# Reading a nanobody interface on a helix-turn-helix domain

## The acidic helix

The most distinctive residue of this site is a glutamate. It sits on a helix of the target, with other acidic residues and small nonpolar ones nearby, so a binder must satisfy negative charge and cover greasy surface at once. The target is an HTH cro/C1-type domain-containing protein from Sphingomonadaceae, and the binder is a nanobody. Structures and binding changes alike are a computational model's predictions, not observations.

Target sequence: MPISRLDMEQQHPLDSLFASAKANRIPMSRVCERAGVDPTTPSRWKRGLTRPTADKLFELQKALAVLVEEREAEIAAVSN

Starting nanobody: EVQLVESGGGLVQPGGSLRLSCTASGMTSSDYNMGWYRQAPGNQRELAATIDYNGNTLYADSVKGRFTISRDKNTVYLQMNSLKPEDTAVYYCHLLVFTSDGKLVRYWGQGTQVTVSS

Residues are numbered sequentially along each chain shown, not by an antibody scheme. The central glutamate is the target's Glu69. In the starting model, the binder's framework Tyr37 hydrogen-bonds to it, Leu58 in CDR2 and Leu96 in CDR3 pack against it, and Arg106 in CDR3 forms a salt bridge with it and with Glu72. Farther along CDR3, Phe98 covers the target's Leu17, Gln61 and Leu64.

Each variant below carries three substitutions at once, so its outcome belongs to the set. The template is the best design so far.

## The CDR3 tip, near Ser16 and Ser20

The first variant changes threonine 99 to aspartate, aspartate 101 to glycine and lysine 103 to valine, all in CDR3. It scores above the starting design, a plain predicted gain, and becomes the template. Asp101 only grazed the target's His12 and Ser16, whereas Gly101 makes a backbone hydrogen bond to Ser16. Lys103 had no lasting contact; Val103 lightly touches Ser16 and Ser20. Residue 99 touches nothing steadily in either form. Perhaps losing the bulkier, charged side chain at 101 lets the backbone come closer.

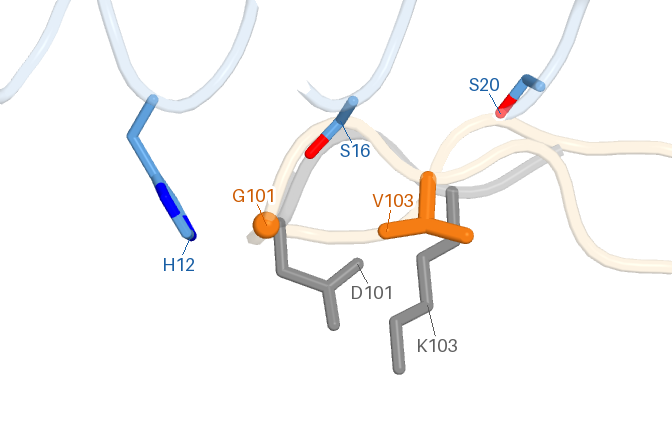
Aspartate 101 to glycine and lysine 103 to valine near the target's His12, Ser16 and Ser20, with old side chains gray, new ones orange and target residues blue. Here and below, any dashes link polar atoms that lie close in one sampled model; the discussion ignores those that don't recur across predictions.

The next variant combines aspartate 31 to tyrosine in CDR1 with glycine 101 to serine and leucine 104 to arginine in CDR3. The predicted effect is strongly negative, and the template stands. In the template, Asp31 packs against the target's Phe58, Gly101 holds its backbone bond to Ser16, and Leu104 pairs a backbone hydrogen bond to Ser20 with packing on Leu64. The model finds no reliable placement for the variant, so its new contacts cannot be read. One plausible problem is arginine's charge where leucine met a nonpolar neighbor.

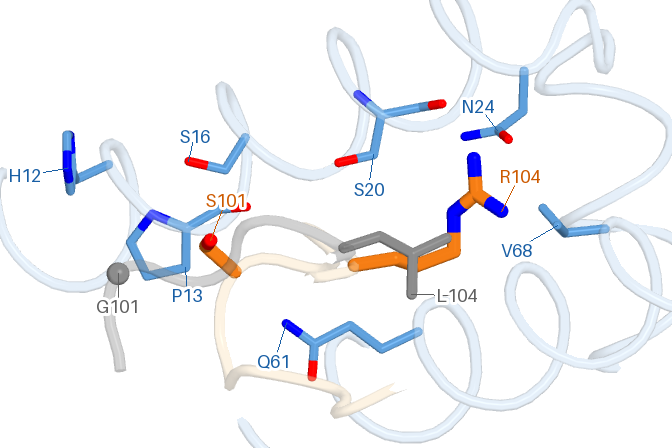
Leucine 104 to arginine and glycine 101 to serine, laid onto the earlier design's pose near the target's Ser16, Ser20 and Gln61.

## From CDR2 to the CDR3 core

Here aspartate 52 in CDR2 becomes tyrosine, while aspartate 99 and valine 103 return to the starting threonine and lysine. This variant scores below the template, a plain predicted loss, and is not carried forward. Asp52 merely skimmed the target's Val66; Tyr52 packs firmly on it. Lys103 loses valine's light touches on Ser16 and Ser20. Elsewhere, Thr50 and His94 gain hydrogen bonds to Glu69, Tyr37 moves its own from Glu69 to Glu72, and Glu46 no longer packs on Ala76. These mixed contacts do not explain the loss clearly.

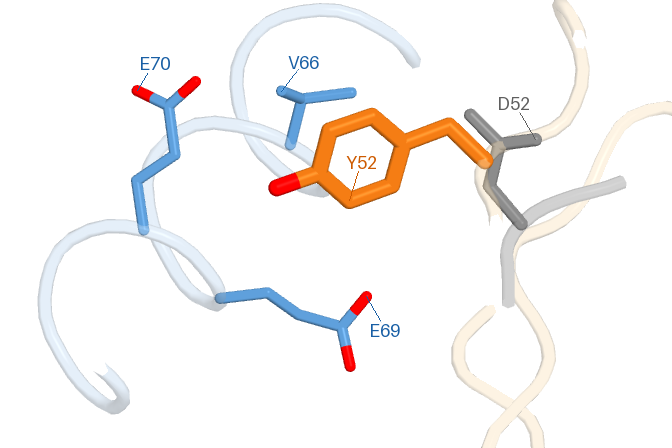
Aspartate 52 to tyrosine beside the target's Val66, Glu69 and Glu70.

Three contact residues change next: leucine 58 to isoleucine in CDR2, and phenylalanine 98 and leucine 104 to tyrosine in CDR3. The set is predicted to impair binding severely, so the template does not move. Leu58 was packed on the target's Glu69, Glu70 and Ala73; Phe98 on Leu17, Gln61 and Leu64; and Leu104 on Leu64. What replaces those contacts is unknown, because the modelled complex is not trustworthy. Both tyrosines add a polar hydroxyl to side chains that met leucine, which may be part of the cost.

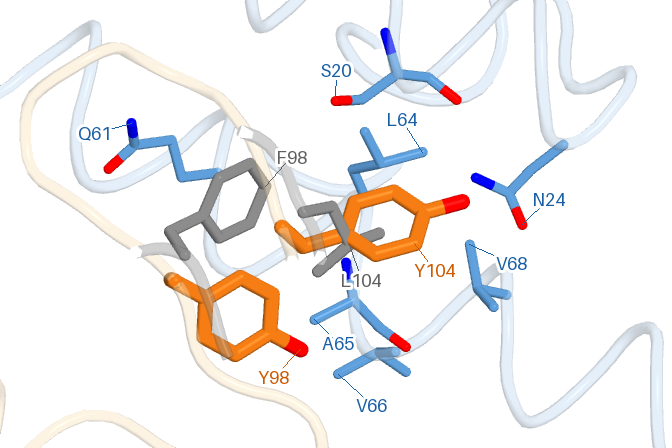
Phenylalanine 98 to tyrosine and leucine 104 to tyrosine, laid onto the earlier design's pose near the target's Ser20, Gln61 and Leu64.

Another variant takes threonine 50 in CDR2 to proline, and leucine 96 and phenylalanine 98 in CDR3 to histidine and methionine. A large predicted loss follows, and the template is kept. Thr50 packed on Glu69, Leu96 on Ala65 and Glu69, and Phe98 on its patch of Leu17, Gln61 and Leu64. Again the model commits to no dependable arrangement. Histidine is more polar than leucine and may suit the surface at Ala65 less well, but the three changes cannot be separated.

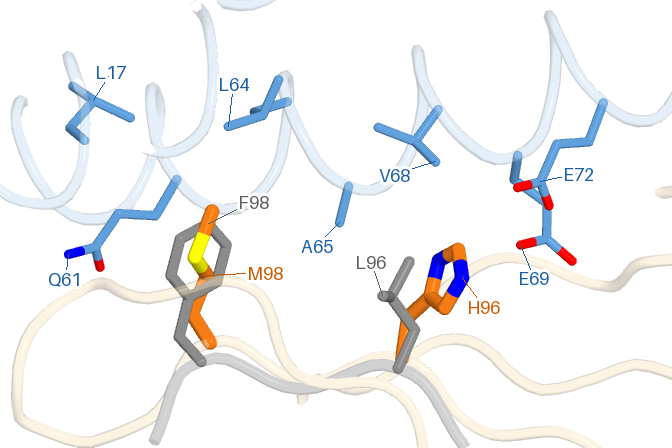
Phenylalanine 98 to methionine and leucine 96 to histidine near the target's Leu17, Leu64, Ala65 and Glu69.

## The outer loops and Lys62

This variant changes aspartate 31 to glutamate in CDR1, glycine 101 back to aspartate and leucine 104 to valine. It scores far below the template, which stays as it is. The residues replaced had packed on the target's Phe58, bonded through the backbone to Ser16, and bonded through the backbone to Ser20 while covering Leu64, respectively. No confident new interface emerges. Valine is nonpolar like leucine but smaller, so it may fill the space by Leu64 less fully.

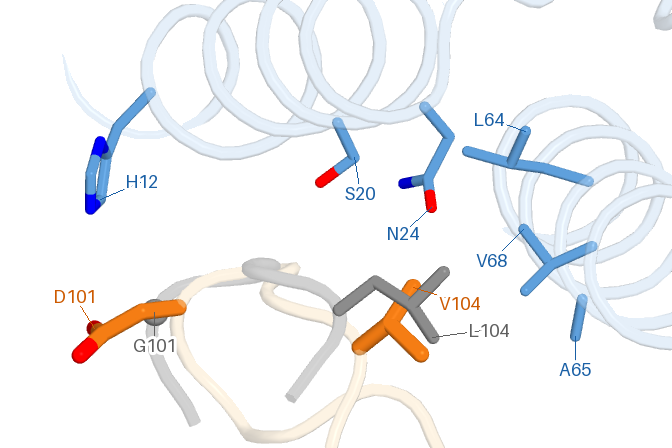
Leucine 104 to valine and glycine 101 to aspartate near the target's His12, Ser20 and Leu64.

In CDR2, tyrosine 53 and asparagine 54 both become serine and threonine 57 becomes proline. The variant is predicted to improve binding plainly, and all three substitutions enter the template. Tyr53 had packed on the target's Lys62; Ser53 has no steady contact there, though Ser54 now brushes the same lysine. Residue 57 meets nothing steadily before or after. On contacts alone this looks like a small retreat, so they do not explain the gain.

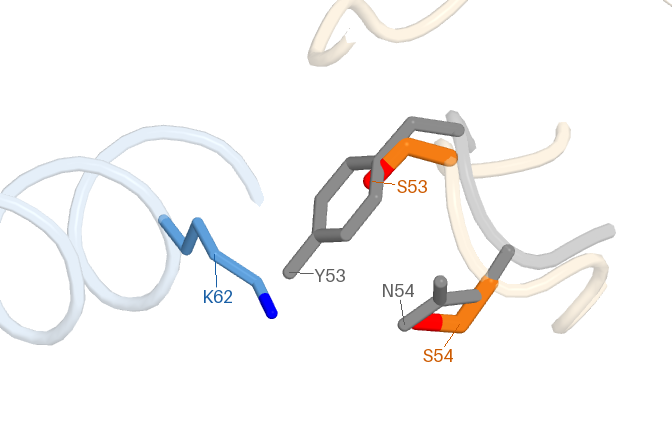
Tyrosine 53 to serine and asparagine 54 to serine beside the target's Lys62.

The same loop changes again: threonine 50 to serine, serine 53 to leucine and serine 54 to proline. The predicted effect is negative, plainly though not drastically, and the template holds. Ser50 only skims Glu69, where Thr50 had packed. Leu53 finds no lasting partner, and Pro54 gives up the light touch on Lys62. Nearby, Leu47 stops packing on Glu69 and Arg106 loses its salt bridge with Glu72. Serine's smaller side chain plausibly accounts for the weaker contact at Glu69, if not for the whole loss.

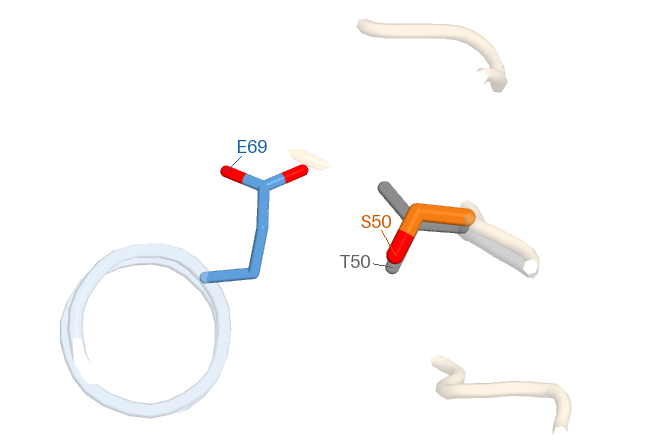
Threonine 50 to serine beside the target's Glu69.

## The nonpolar core and its neighbors

Leucine 58 to proline, leucine 96 to methionine and phenylalanine 98 to tryptophan make up the next variant. It brings a large predicted loss and leaves the template alone. The old side chains covered, in turn, Glu69, Glu70 and Ala73; Ala65 and Glu69; and Gln61 and Leu64. The new placement is too uncertain to interpret. Methionine and tryptophan are both largely nonpolar, so greasiness alone does not seem to be enough; size and shape may matter too.

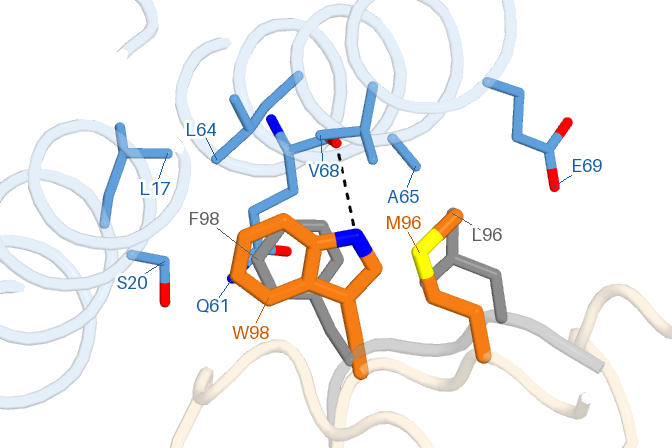
Phenylalanine 98 to tryptophan and leucine 96 to methionine near the target's Gln61, Leu64, Ala65 and Glu69.

Aspartate 31 to glutamate returns, now with phenylalanine 98 to asparagine and glycine 101 to valine. The variant scores far below the template and is dropped, but this time its contacts can be read. Glu31 still packs on Phe58. Asn98 stays on Gln61 but loses Leu64, and Val101 keeps the backbone bond to Ser16 but not the one to His12. Arg106 loses its salt bridge with Glu69, even as Asn33 and Thr50 gain hydrogen bonds to that residue. Polar asparagine is probably a poor match for Leu64.

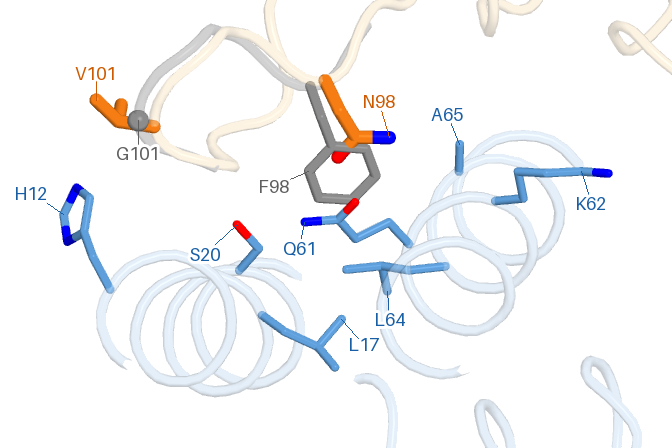
Phenylalanine 98 to asparagine and glycine 101 to valine near the target's His12, Gln61 and Leu64.

The next set spans three loops: asparagine 33 to lysine, leucine 58 to isoleucine and histidine 94 to tyrosine. It is predicted to impair binding badly, and nothing is carried forward. Asn33 lightly touched Ala65, Val66 and Glu69, His94 grazed Glu69, and Leu58 packed on Glu69, Glu70 and Ala73. The model gives no firm pose. Lysine's positive charge could in principle suit Glu69, yet the set still fares poorly; which substitution is responsible remains open.

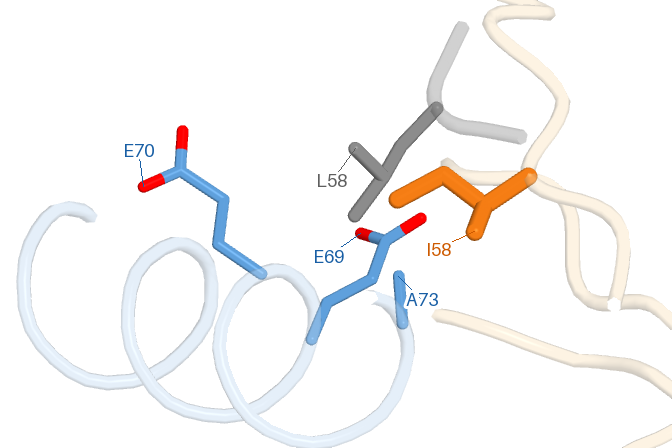
Leucine 58 to isoleucine near the target's Glu69, Glu70 and Ala73.

## Arg106 and the surrounding loops

Aspartate 52 to tryptophan, glycine 102 to methionine and arginine 106 to aspartate come together here. The predicted effect is strongly negative, so the template remains. Arg106 had bridged Glu69 and Glu72, Asp52 skimmed Val66, and Gly102 lightly touched Ser16, Leu17, Ser20 and Gln61. The resulting complex cannot be modelled with confidence. An aspartate at 106 would replace attraction to two glutamates with likely repulsion, a reasonable suspect though not an isolated one.

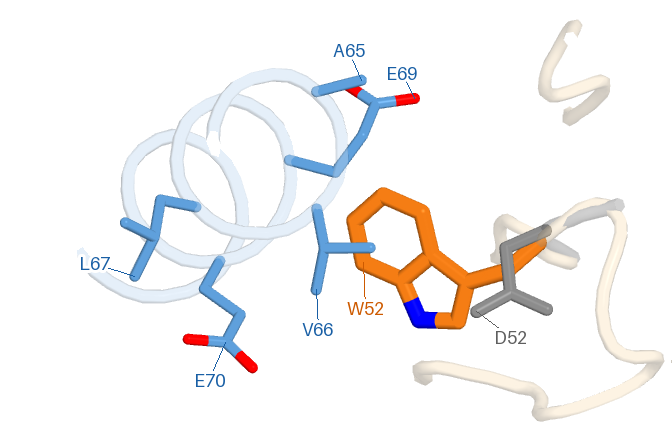
Aspartate 52 to tryptophan, laid onto the earlier design's pose near the target's Val66, Glu69 and Glu70.

Next, aspartate 31 becomes glutamate, leucine 96 tyrosine and glycine 101 isoleucine. A large predicted loss results, with no change of template. Leu96 had packed on Ala65 and Glu69, Gly101 had backbone bonds to His12 and Ser16, and Asp31 had packed on Phe58. Their replacements have no reliable modelled contacts. Tyrosine is larger and more polar than leucine, and may fit poorly beside Ala65.

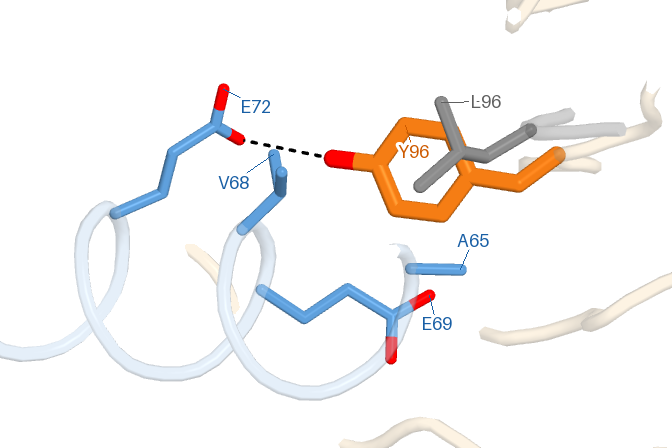
Leucine 96 to tyrosine near the target's Ala65, Val68 and Glu69.

Leucine 96 to tyrosine appears again, joined by glycine 101 to histidine and arginine 106 to tyrosine. This variant also scores far below the template, which is retained. It removes the packing side chain at Ala65 and Glu69, the glycine bonded to His12 and Ser16, and the arginine bridging Glu69 and Glu72. The model offers no clear substitute for any of them. Neutral tyrosine cannot supply arginine's positive charge, which likely hurts beside two glutamates.

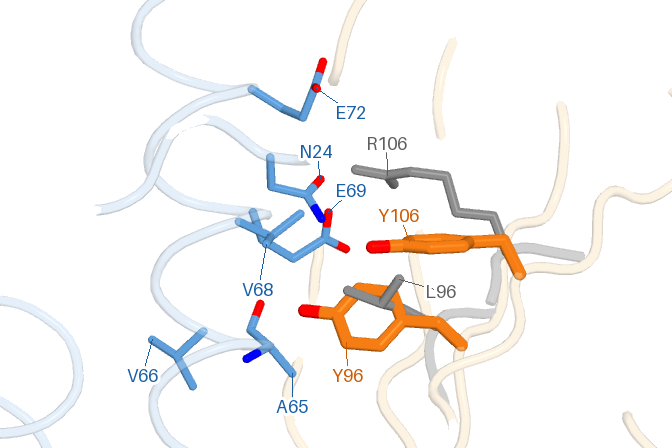
Leucine 96 to tyrosine and arginine 106 to tyrosine, laid onto the earlier design's pose near the target's Ala65, Glu69 and Glu72.

Now leucine 58 becomes isoleucine, leucine 96 serine and valine 103 leucine. Binding is predicted to suffer greatly, and the template is untouched. Leu58 and Leu96 had both packed on Glu69, reaching Ala73 and Ala65 respectively, while Val103 brushed Ser16 and Ser20. The computed pose is again too doubtful to show what follows. Serine is small and polar, so it probably leaves Ala65 less well covered than leucine does.

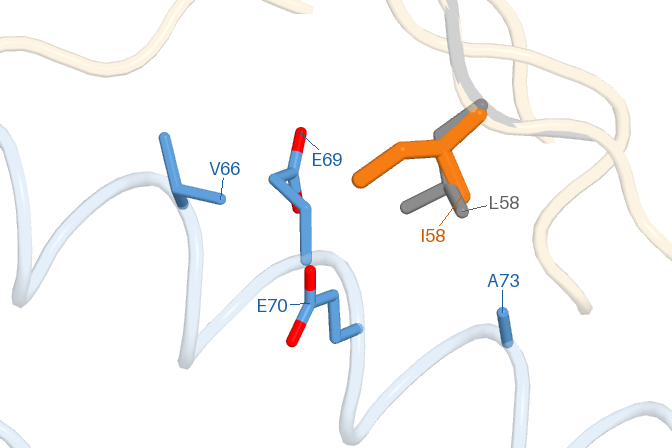
Leucine 58 to isoleucine, laid onto the earlier design's pose near the target's Glu69, Glu70 and Ala73.

## Residues beyond the contact surface, and the CDR3 tip again

Serine 29 in CDR1 becomes phenylalanine, while valine 97 and serine 100 in CDR3 become glycine and arginine. The variant scores above the template, a plain predicted gain, and all three substitutions are kept. None of these positions has a steady target contact before or after. Other residues shift instead: the side chain of Asn33 gains hydrogen bonds to the backbone of Ala65 and to Glu69, and Thr50 gains one to Glu69. In exchange, Gly101 loses its backbone bond to Ser16, and Leu104 loses its backbone bond to Ser20 and its packing on Leu64. The effect may be indirect, but the contacts do not show how.

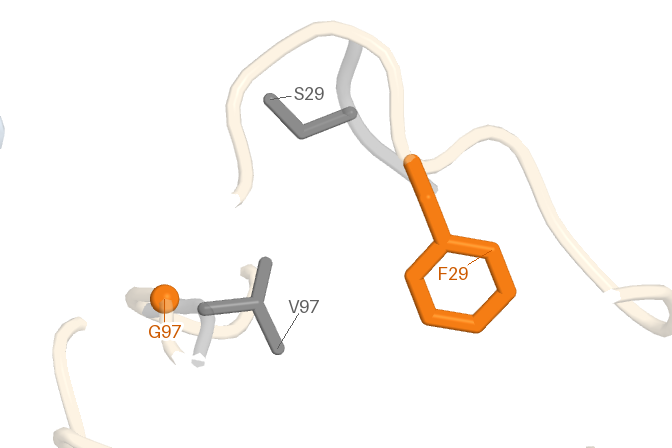
Serine 29 to phenylalanine and valine 97 to glycine, with the old binder laid onto the new pose and no target residue close enough to be drawn.

Phenylalanine 98 to methionine, glycine 102 to proline and valine 103 to serine form another CDR3 set. The predicted loss is large, and the template stays put. Met98 still packs on Gln61 but gives up Leu64. Pro102 makes a backbone hydrogen bond to Ser16, and Ser103 lightly touches Ser16 and Ser20. Leu104 gains Leu64 and Ala65 while leaving Ser20. Several contacts are therefore gained, and the tally does not explain so large a drop; the missing aromatic ring at 98 may contribute.

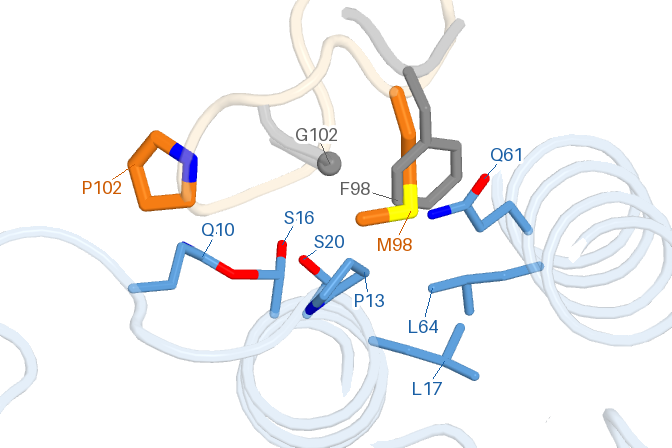
Phenylalanine 98 to methionine and glycine 102 to proline near the target's Ser16, Gln61 and Leu64.

## The finished interface

The best design overall is the template carrying the substitutions at 99, 101 and 103, then 53, 54 and 57, then 29, 97 and 100. It is predicted to bind far better than the starting nanobody, and its modelled interface is moderately confident.

Final nanobody: EVQLVESGGGLVQPGGSLRLSCTASGMTFSDYNMGWYRQAPGNQRELAATIDSSGNPLYADSVKGRFTISRDKNTVYLQMNSLKPEDTAVYYCHLLGFDRGGVLVRYWGQGTQVTVSS

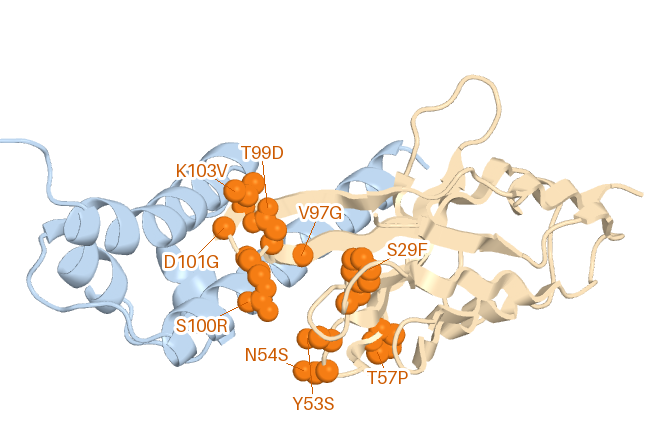
The whole final complex, with the target pale blue, the binder pale orange and the side chains that differ from the start shown as orange spheres.

## What this target wants from a binder

The predictions favor a binder that answers Glu69 and Glu72 with positive charge and hydrogen bonds. Arg106 supplies the charge, and both sets that replaced it, with aspartate or tyrosine, fared much worse. Tyr37, Asn33, Thr50 and His94 all hydrogen-bond to Glu69 in the final model. Keeping threonine at 50 looks sensible, since the sets with serine or proline there lost ground.

Around that acidic center, the predictions favor nonpolar side chains of particular shape: leucine at 58 and 96, phenylalanine at 98 and leucine at 104. Every set that altered one of these scored far below its template, even when the newcomer was also nonpolar. These changes always came in company, so the pattern is suggestive rather than proof for any single residue.

At the CDR3 tip, glycine at 101 and valine at 103 belong to a favored set, and every set replacing either one lost. The backbone bond from Gly101 to Ser16 cannot be the whole reason, because the final model lacks it. In CDR2, small serines at 53 and 54 accompany a gain despite giving up packing on Lys62, while stronger packing on Val66 from Tyr52 came with a loss. More contact is not automatically better.

What to avoid, then, is negative charge at 106, polar replacements in the nonpolar core, and bulk at 101. Positions that touch nothing, such as 29, 97 and 100, still deserve attention, although why their set helps remains unexplained.